Researcher: The site on this AcrR family transcriptional regulator mixes small and greasy side chains with charged ones. How does a 77-residue minibinder cover the nonpolar surface without stranding a charge?

The target is: MKPDISVALTQRGPAEHERREQIINAAFDHFRHYGYAKTSVADLAKAIGVSSAYIYKFFESKQAIGEAVCSQRVGQIDQALREIANSDESATLRLRTIFKALMTKSLDLFFEDRKLHDIAAAAAAQRWTSAQNHRAEVYSIVQQVIVDGRESGEFERKTPLDEVCLAITSVMTPFSHPLMLEQKTPEQLEERVVAITSLVLRSLSN

The starting binder is: DDEEDEKAIIRVYKFILKITIEYALTLLEMYIENSDDGDDDERNEEIEEALVDTLEEIAELKKILKRLQEEAEEAEQ

This is the structural model for those sequences.
């Protein structure tokens, strides 16, 4: 006797989140290889072995799937930066690594997104929300590392915390913004991120 | 000693402000170029949003720099 697949597919919670993420991952792979315009919901359903009706339980449209792909990719950058912030390394090394990681991961996303530009156009409103969330996450991550460095005695305590965090995030934002990434080669970005990181760390030292 | 530290911090914030202004100027140039090459309203909106955000950051950095300079002058009296 076959289990009732309809009942299993309608259960919510961790299993639903995992299935939604599977659809997003399959969509990302398919969009990257074949293009957004050339990919149908039926193609995605075949790729992961489910019906189109199953996918529509999680997403209203191909556009909604595309929006979720874009949001997931930005969220993966934030997660990687938070993992660096939570590492056992010094606050100095954590901050240096975060600067470099933001630049390199944003460049990787930028080059991948050029193949996916039709999604970006269709998801303008969702992209704005994702950008705001990303900026808030970067600010929170920087704040965590600065506080840790102050508690360890590695960083100075004279400059108000909010001012330090604003200054740092102000110079970090252009390394993740697609419009600014368009304007420089990877080599130019690398030179700039090294220089800015050194200046920031010097300003934080006792 | 504290005076030299305060002057060093001021120099760093001046540099950060300079870099942030350069970002704003780049965005403005991109806006002008995109408007000349045709109507991509979505791209112009993206550039404008980024420019507004950057100008707000510049305003806040200027307030910080002014306060740091005033504090350094008070320490010298």
């Amino acid at each position: 006797m076959k289990p009732d697949i309809s009942v299993a597919l309608t259960q919510r919670g961790p299993a639903e989140h995992e299935r939604r993420e599977q659809i997003i991952n399959a969509a990302f792979d398919h969009f990257r290889h074949y293009g957004y315009a050339k990919t149908s919901v039926a193609d995605l359903a075949k790729a992961i072995g489910v019906s189109s009706a199953y996918i529509y339980k999680f997403f209203e449209s191909k556009q909604a799937i595309g929006e979720a792909v874009c949001s997931q990719r930005v969220g993966q950058i934030d997660q990687a930066l938070r993992e660096i912030a939570n590492s056992d390394e010094s606050a100095t090394l954590r901050l240096r690594t975060i600067f470099k990681a933001l630049m390199t991961k944003s460049l990787d996303l930028f080059f991948e997104d050029r193949k996916l530009h039709d999604i970006a156009a269709a998801a303008a409103a969702q992209r704005w929300t994702s950008a705001q969330n990303h900026r808030a996450e970067v600010y929170s991550i920087v704040q965590q590392v600065i506080v840790d460095g102050r508690e360890s005695g590695e960083f100075e305590r004279k400059t108000p915390l909010d001012e330090v965090c604003l200054a740092i995030t102000s110079v970090m934002t252009p390394f993740s913004h697609p419009l600014m990434l368009e304007q420089k080669t990877p080599e130019q970005l690398e030179e700039r991120v090294v220089a800015i990181t050194s200046l920031v760390l010097r300003s934080l030292s006792n | 000693d504290d005076e030299e530290d305060e002057k060093a911090i001021i120099r760093v914030y001046k540099f950060i402000l300079k870099i942030t202004i350069e970002y704003a100027l780049t965005l403005l140039e991109m806006y002008i170029e995109n408007s000349d090459d045709g109507d991509d309203d979505e791209r112009n909106e993206e550039i404008e949003e980024a420019l507004v955000d950057t100008l707000e950051e510049i305003a806040e950095l200027k307030k910080i720099l002014k306060r740091l300079q005033e504090e350094a002058e008070e320490a010298e009296q």

Modeller: All structures and binding outcomes here are computed estimates, not measurements. Mutations are always in the binder, whose two helices lie against the site, and the partners they touch belong to the target. The best design so far is the parent sequence.

Researcher: E46 pairs with R127 and touches L179, I47 also meets L179, E49 contacts W128, and R67 pairs with E163. Is binding enhanced by E46->D, I47->W, E49->K and R67->P together?

Modeller: No, greatly diminished in the prediction, which finds no reliable pose. Proline may disrupt the second helix and cannot form a salt bridge, but no mutation is isolated.

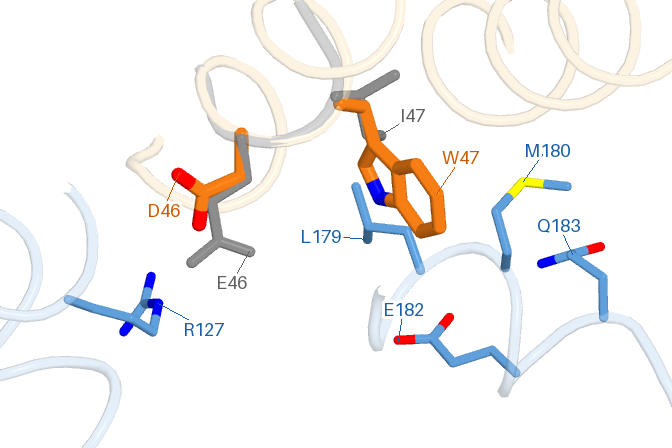
E46->D and I47->W overlaid on the earlier pose near R127 and L179, with old side chains gray, new ones orange and target residues blue. The close-ups each come from a single predicted structure, whose polar contacts are dashed; only those that persist from model to model count as bonds in the text.

Researcher: I9 grazes T159, E49 contacts W128, A50 skims H177 and L179, and E57 rests on S170. Does combining I9->L, E49->M, A50->V and E57->M improve binding, or is it a liability?

Modeller: It improves predicted binding and becomes the parent sequence. L9 remains peripheral, M49 has no stable partner, V50 meets H177, and M57 covers S170. Methionine may be easier to bury than glutamate, though the credit is shared.

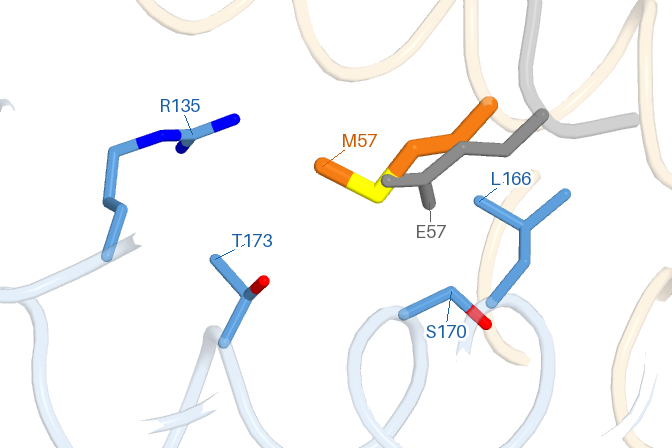
E57->M beside the target's L166, S170 and T173.

Researcher: L61 sits against A167. Is L61->A harmful or helpful to the complex?

Modeller: Very harmful, as modelled, with no dependable pose. Two facing alanines probably leave a gap that leucine fills.

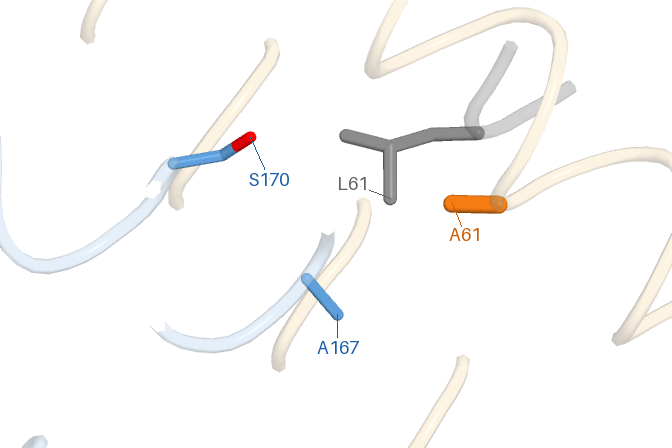
L61->A beside the target's A167 and S170.

Researcher: M57 covers S170 and I64 leans on E163. What is your best estimate for M57->T with I64->H: stronger, weaker or preserved binding?

Modeller: Weaker, by this estimate. H64 still meets E163, while T57 hardly reaches S170. Lost coverage is plausible, though histidine may contribute.

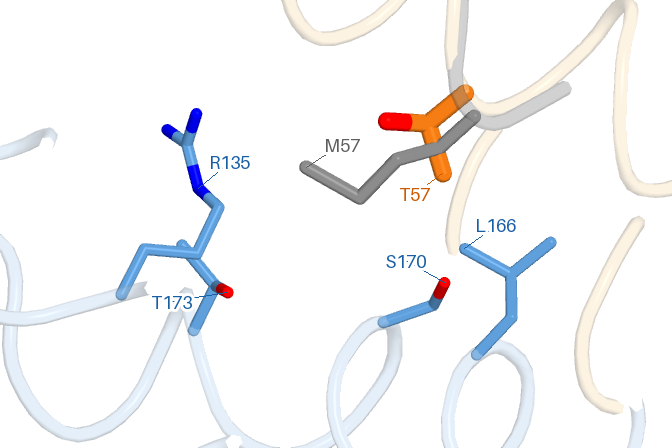
M57->T beside the target's L166, S170 and T173.

Researcher: T20 only brushes S170 and V171. Before I order T20->L, does it hurt binding?

Modeller: No, it is predicted to help, and it is carried forward. L20 settles against S170, probably because leucine reaches farther and buries no hydroxyl. It also suits a helix better.

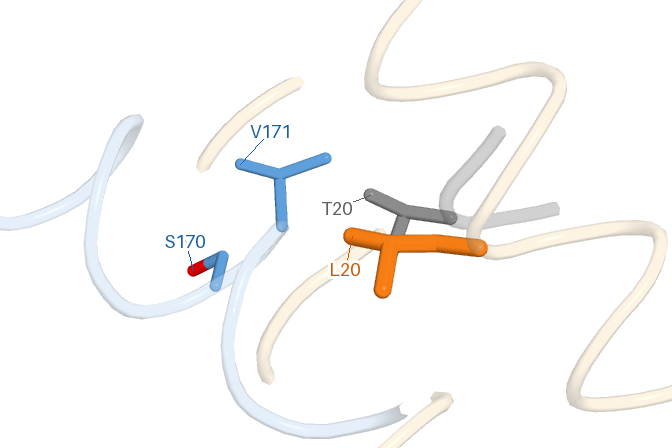
T20->L beside the target's S170 and V171.

Researcher: V50 now contacts W128, H177 and L179, while L68 has no consistent partner. Is binding enhanced by V50->A with L68->M?

Modeller: Yes, enhanced in the model, and both stay. The restored A50 only skims H177 and L179, and M68 grazes T159 and E163. These light contacts don't explain the gain.

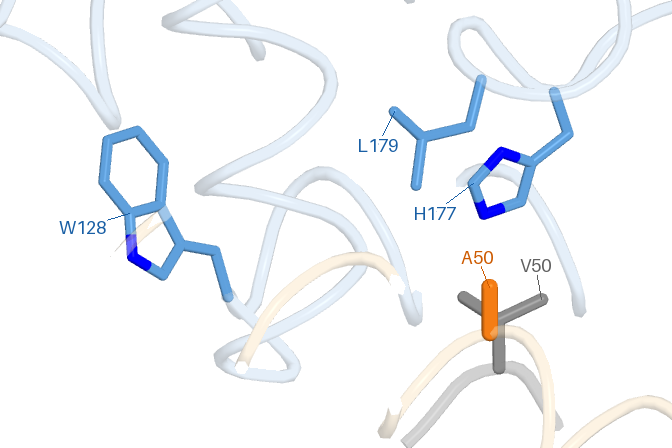
V50->A beside the target's W128, H177 and L179.

Researcher: M30 touches L179 and Q183, and E46 now lies on A121 and A125. D53 pairs with R127 and R135, and R67 with E163. Are M30->W, E46->G, D53->E and R67->W an improvement or a liability?

Modeller: A large predicted liability. W30 adds contact with E182, but G46 scarcely touches the alanines, E53 keeps only R135, and W67 loses E163. Broken charge pairs and a helix loosened by glycine could both matter.

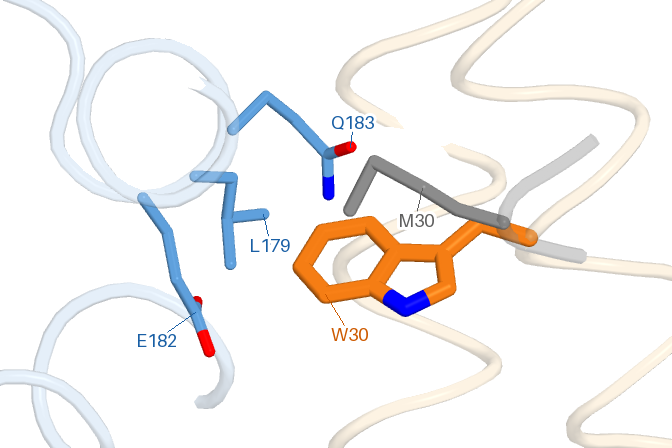
M30->W beside the target's L179, E182 and Q183.

Researcher: Back to L61, against A167. Is L61->Y harmful or helpful?

Modeller: Severely harmful in the prediction, which settles on no trustworthy pose. With alanine also faring badly, I infer a snug space that tyrosine overfills.

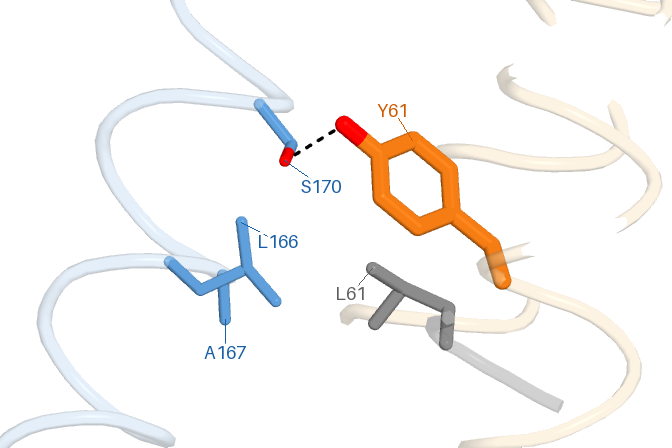
L61->Y beside the target's L166, A167 and S170.

Researcher: Y23 lies over P174 and M180. Would you estimate that Y23->P strengthens, weakens or preserves binding?

Modeller: Preserves it, by this estimate, so the parent sequence stands. P23 retains M180, and the binder's L20 picks up P174, perhaps compensating. Since proline usually strains a helix, I read this tolerance cautiously.

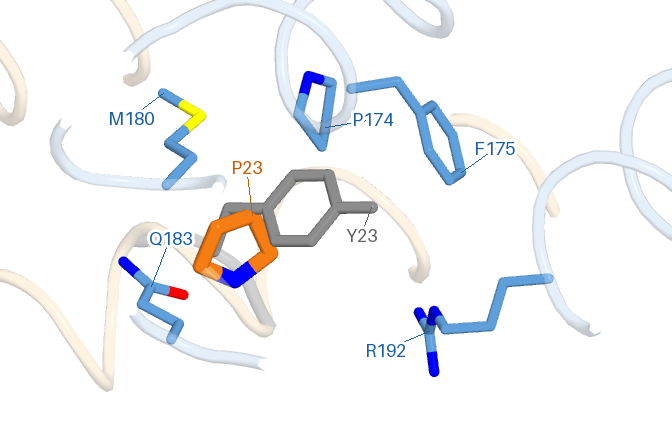
Y23->P beside the target's P174, M180 and Q183.

Researcher: E46 rests on A121 and A125, and M68 grazes T159 and E163. Before E46->V with M68->F goes on the order sheet, does it hurt?

Modeller: Yes, predicted binding suffers. V46 adds L179 and F68 remains marginal, but the binder's D53 loses its salt bridge to R127. That loss, or valine's poor fit to helices, may be responsible.

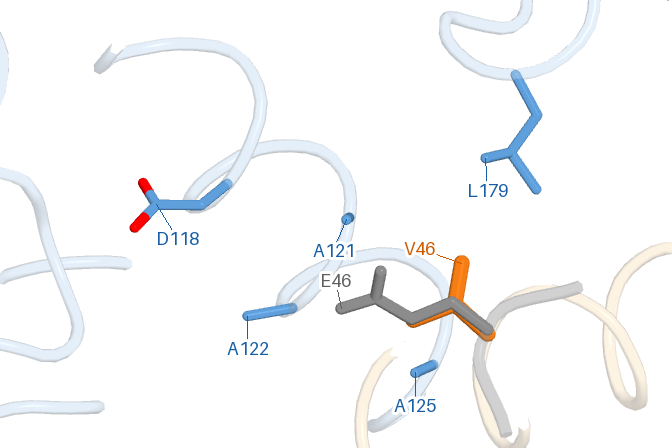
E46->V beside the target's A121, A125 and L179.

Researcher: L27 contacts M180. Is binding enhanced by L27->M?

Modeller: Yes, the model favors it, and it joins the parent sequence. M27 keeps M180, while the binder's Y23, A50 and T54 gain contacts with Q183, L179 and M180, respectively. Flexible, unbranched methionine may let its neighbors seat more closely.

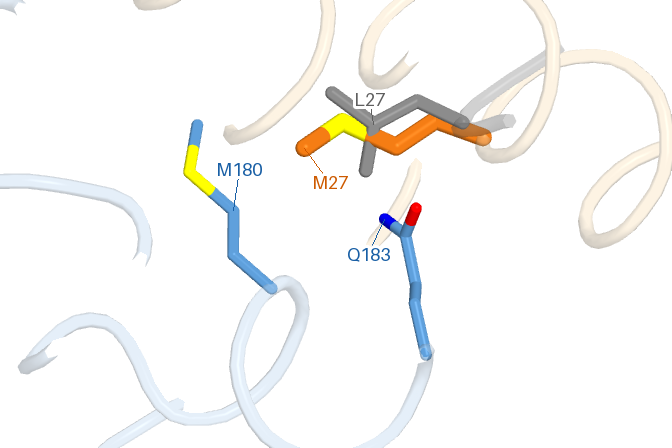
L27->M beside the target's M180 and Q183.

Researcher: D2 pairs with K158, Y23 touches P174, M180 and Q183, M30 meets Q183, and E42 now lacks a regular partner. Do D2->S, Y23->V, M30->Y and E42->S improve binding, or are they a liability?

Modeller: A major liability, as computed. S2 holds K158 by only a hydrogen bond, V23 loses Q183, Y30 keeps it, and S42 stays free. The lost charge pair may matter, and proline's tolerance at 23 cautions against simply blaming the missing ring.

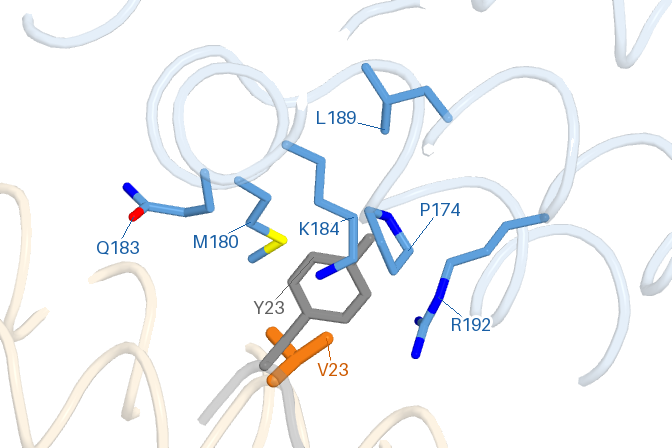
Y23->V beside the target's P174, M180 and Q183.

Researcher: Y13 touches A167 and hydrogen-bonds to E163's backbone. E45 grazes A125, E46 covers A121, A122 and A125, and E60 meets L166. Are Y13->F, E45->L, E46->K and E60->Y harmful or helpful together?

Modeller: Very harmful, by prediction. F13 loses the hydrogen bond, L45 finds no lasting contact, Y60 keeps L166, and K46 adds a hydrogen bond to D118's backbone. The missing hydroxyl and the charge reversal are both suspects.

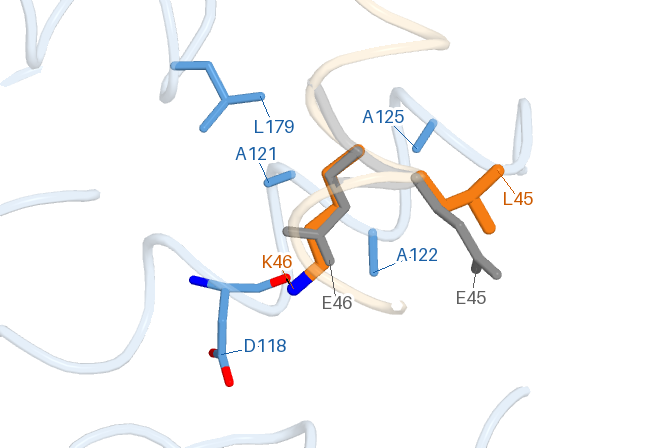
E46->K and E45->L beside the target's D118, A121, A122 and A125.

Researcher: R43 forms a salt bridge with E182. Does R43->K strengthen, weaken or preserve binding, by your estimate?

Modeller: Weakens it, by this estimate. K43 keeps the charge but holds no target residue steadily. Arginine's reach and broad hydrogen-bonding tip probably secure the pair.

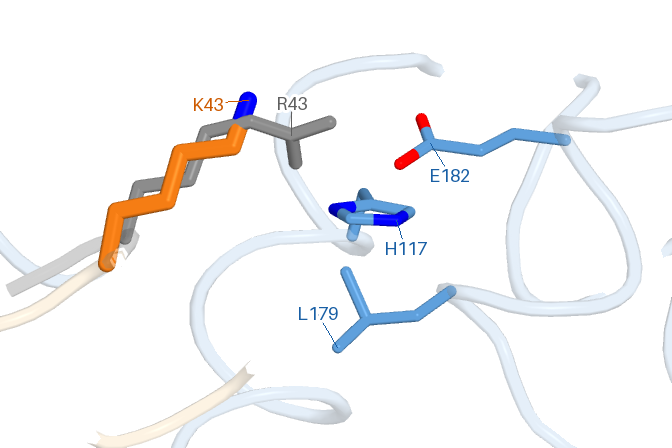
R43->K beside the target's L179 and E182.

Researcher: D5 just brushes K158. Before I order D5->H, does it hurt binding?

Modeller: No, it is predicted to be essentially neutral, and it is not retained. H5 meets E156 instead, apparently exchanging one minor edge contact for another.

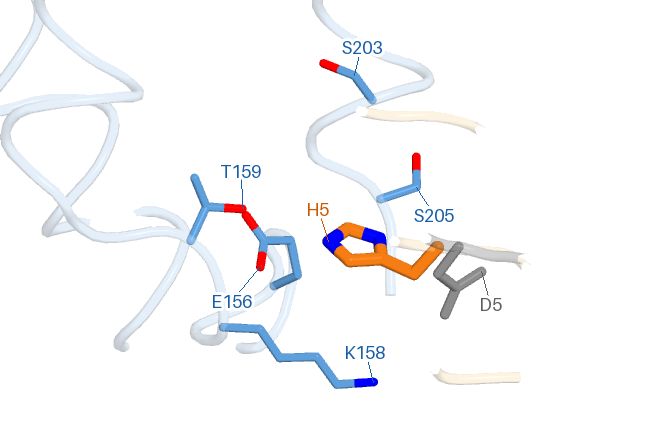
D5->H beside the target's E156 and K158.

Researcher: E60 lies against L166, and L61 against A167. Is binding enhanced by E60->Q with L61->Q?

Modeller: No, sharply diminished in the model. Both glutamines keep those partners, but contacts around L179, M180 and Q183 loosen. Burying a polar amide at 61 is the likelier cost, though it isn't isolated.

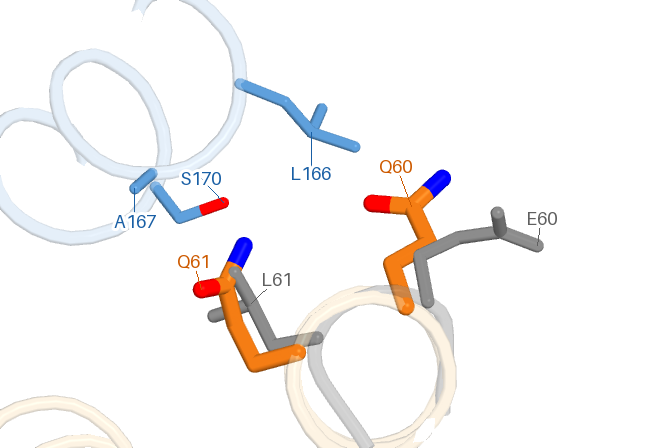
L61->Q and E60->Q beside the target's L166, A167 and S170.

Researcher: I19 touches I196, E60 meets L166, L61 meets A167, and I64 leans on E163. Do I19->T, E60->D, L61->I and I64->Q improve binding, or are they a liability?

Modeller: A large liability, the model predicts. T19 leaves I196, D60 loses L166, and both I61 and Q64 shift to L166. Shorter or differently branched side chains may spoil the fit, but the blame can't be divided.

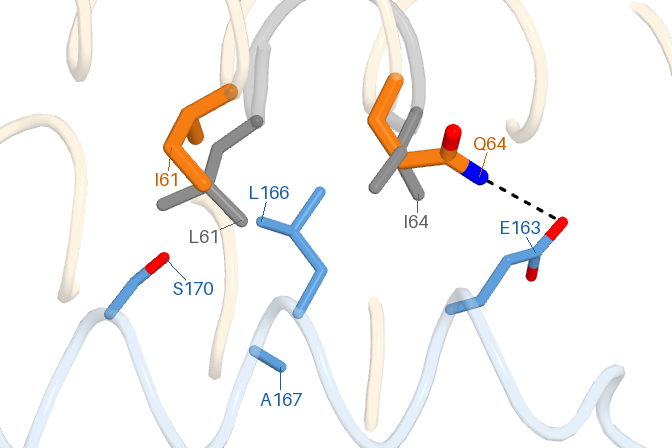
I64->Q and L61->I beside the target's E163, L166 and A167.

Researcher: E42 has no persistent target contact. Is E42->F harmful or helpful?

Modeller: Neither; it is roughly neutral as modelled and is left out. F42 also finds no steady partner, so the ring presumably has little to bury against.

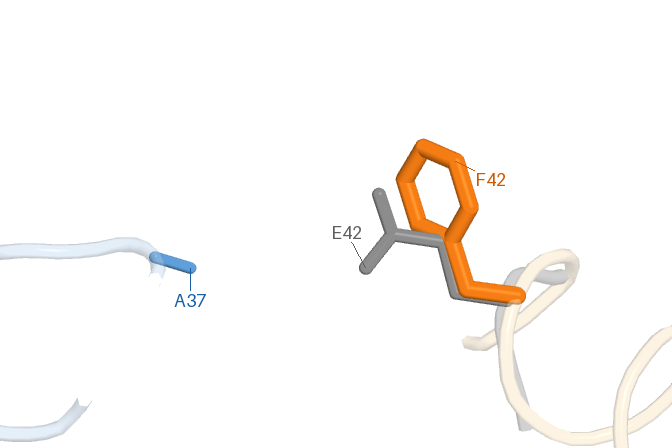
E42->F with the target's A37.

Researcher: Which design comes out best overall?

Modeller: The one carrying I9->L, T20->L, L27->M, E49->M, E57->M and L68->M, with position 50 back at alanine. It is predicted to bind far better than the start, with a confident interface.

Its sequence is: DDEEDEKALIRVYKFILKILIEYALTMLEMYIENSDDGDDDERNEEIEMALVDTLEMIAELKKILKRMQEEAEEAEQ

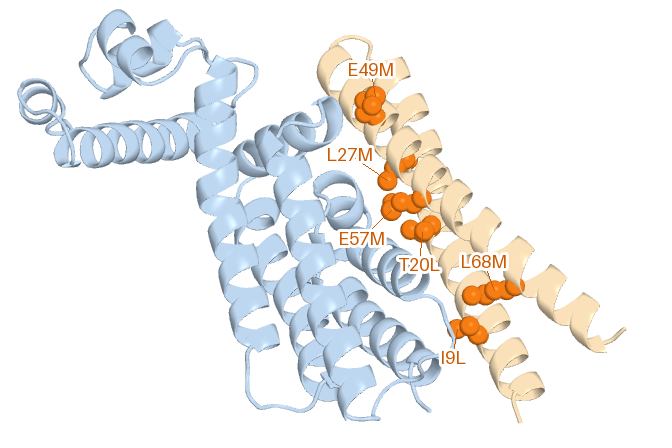
The final complex, with the target pale blue, the binder pale orange and side chains changed from the start as orange spheres.

Researcher: What does this target want from a binder?

Modeller: The predictions favor well-fitted nonpolar side chains along its helices. The clearest cases are leucine at 61 against A167, leucine at 20 against S170, and methionine at 27 against M180. M57 over S170 and T173, and I19 on I196, fit that pattern on less direct evidence.

Among polar contacts, they favor arginine at 43 for E182. The best design also keeps Y13's hydrogen bond and salt bridges from D2 to K158, E22 to R192, D53 and E56 to R127, and R67 to E163, though none is tested alone.

Positions 5 and 42, and even 23, tolerate the single replacements tried. The predictions argue against shrinking or enlarging L61, probably against making it polar, and against assuming that lysine can stand in for arginine at 43.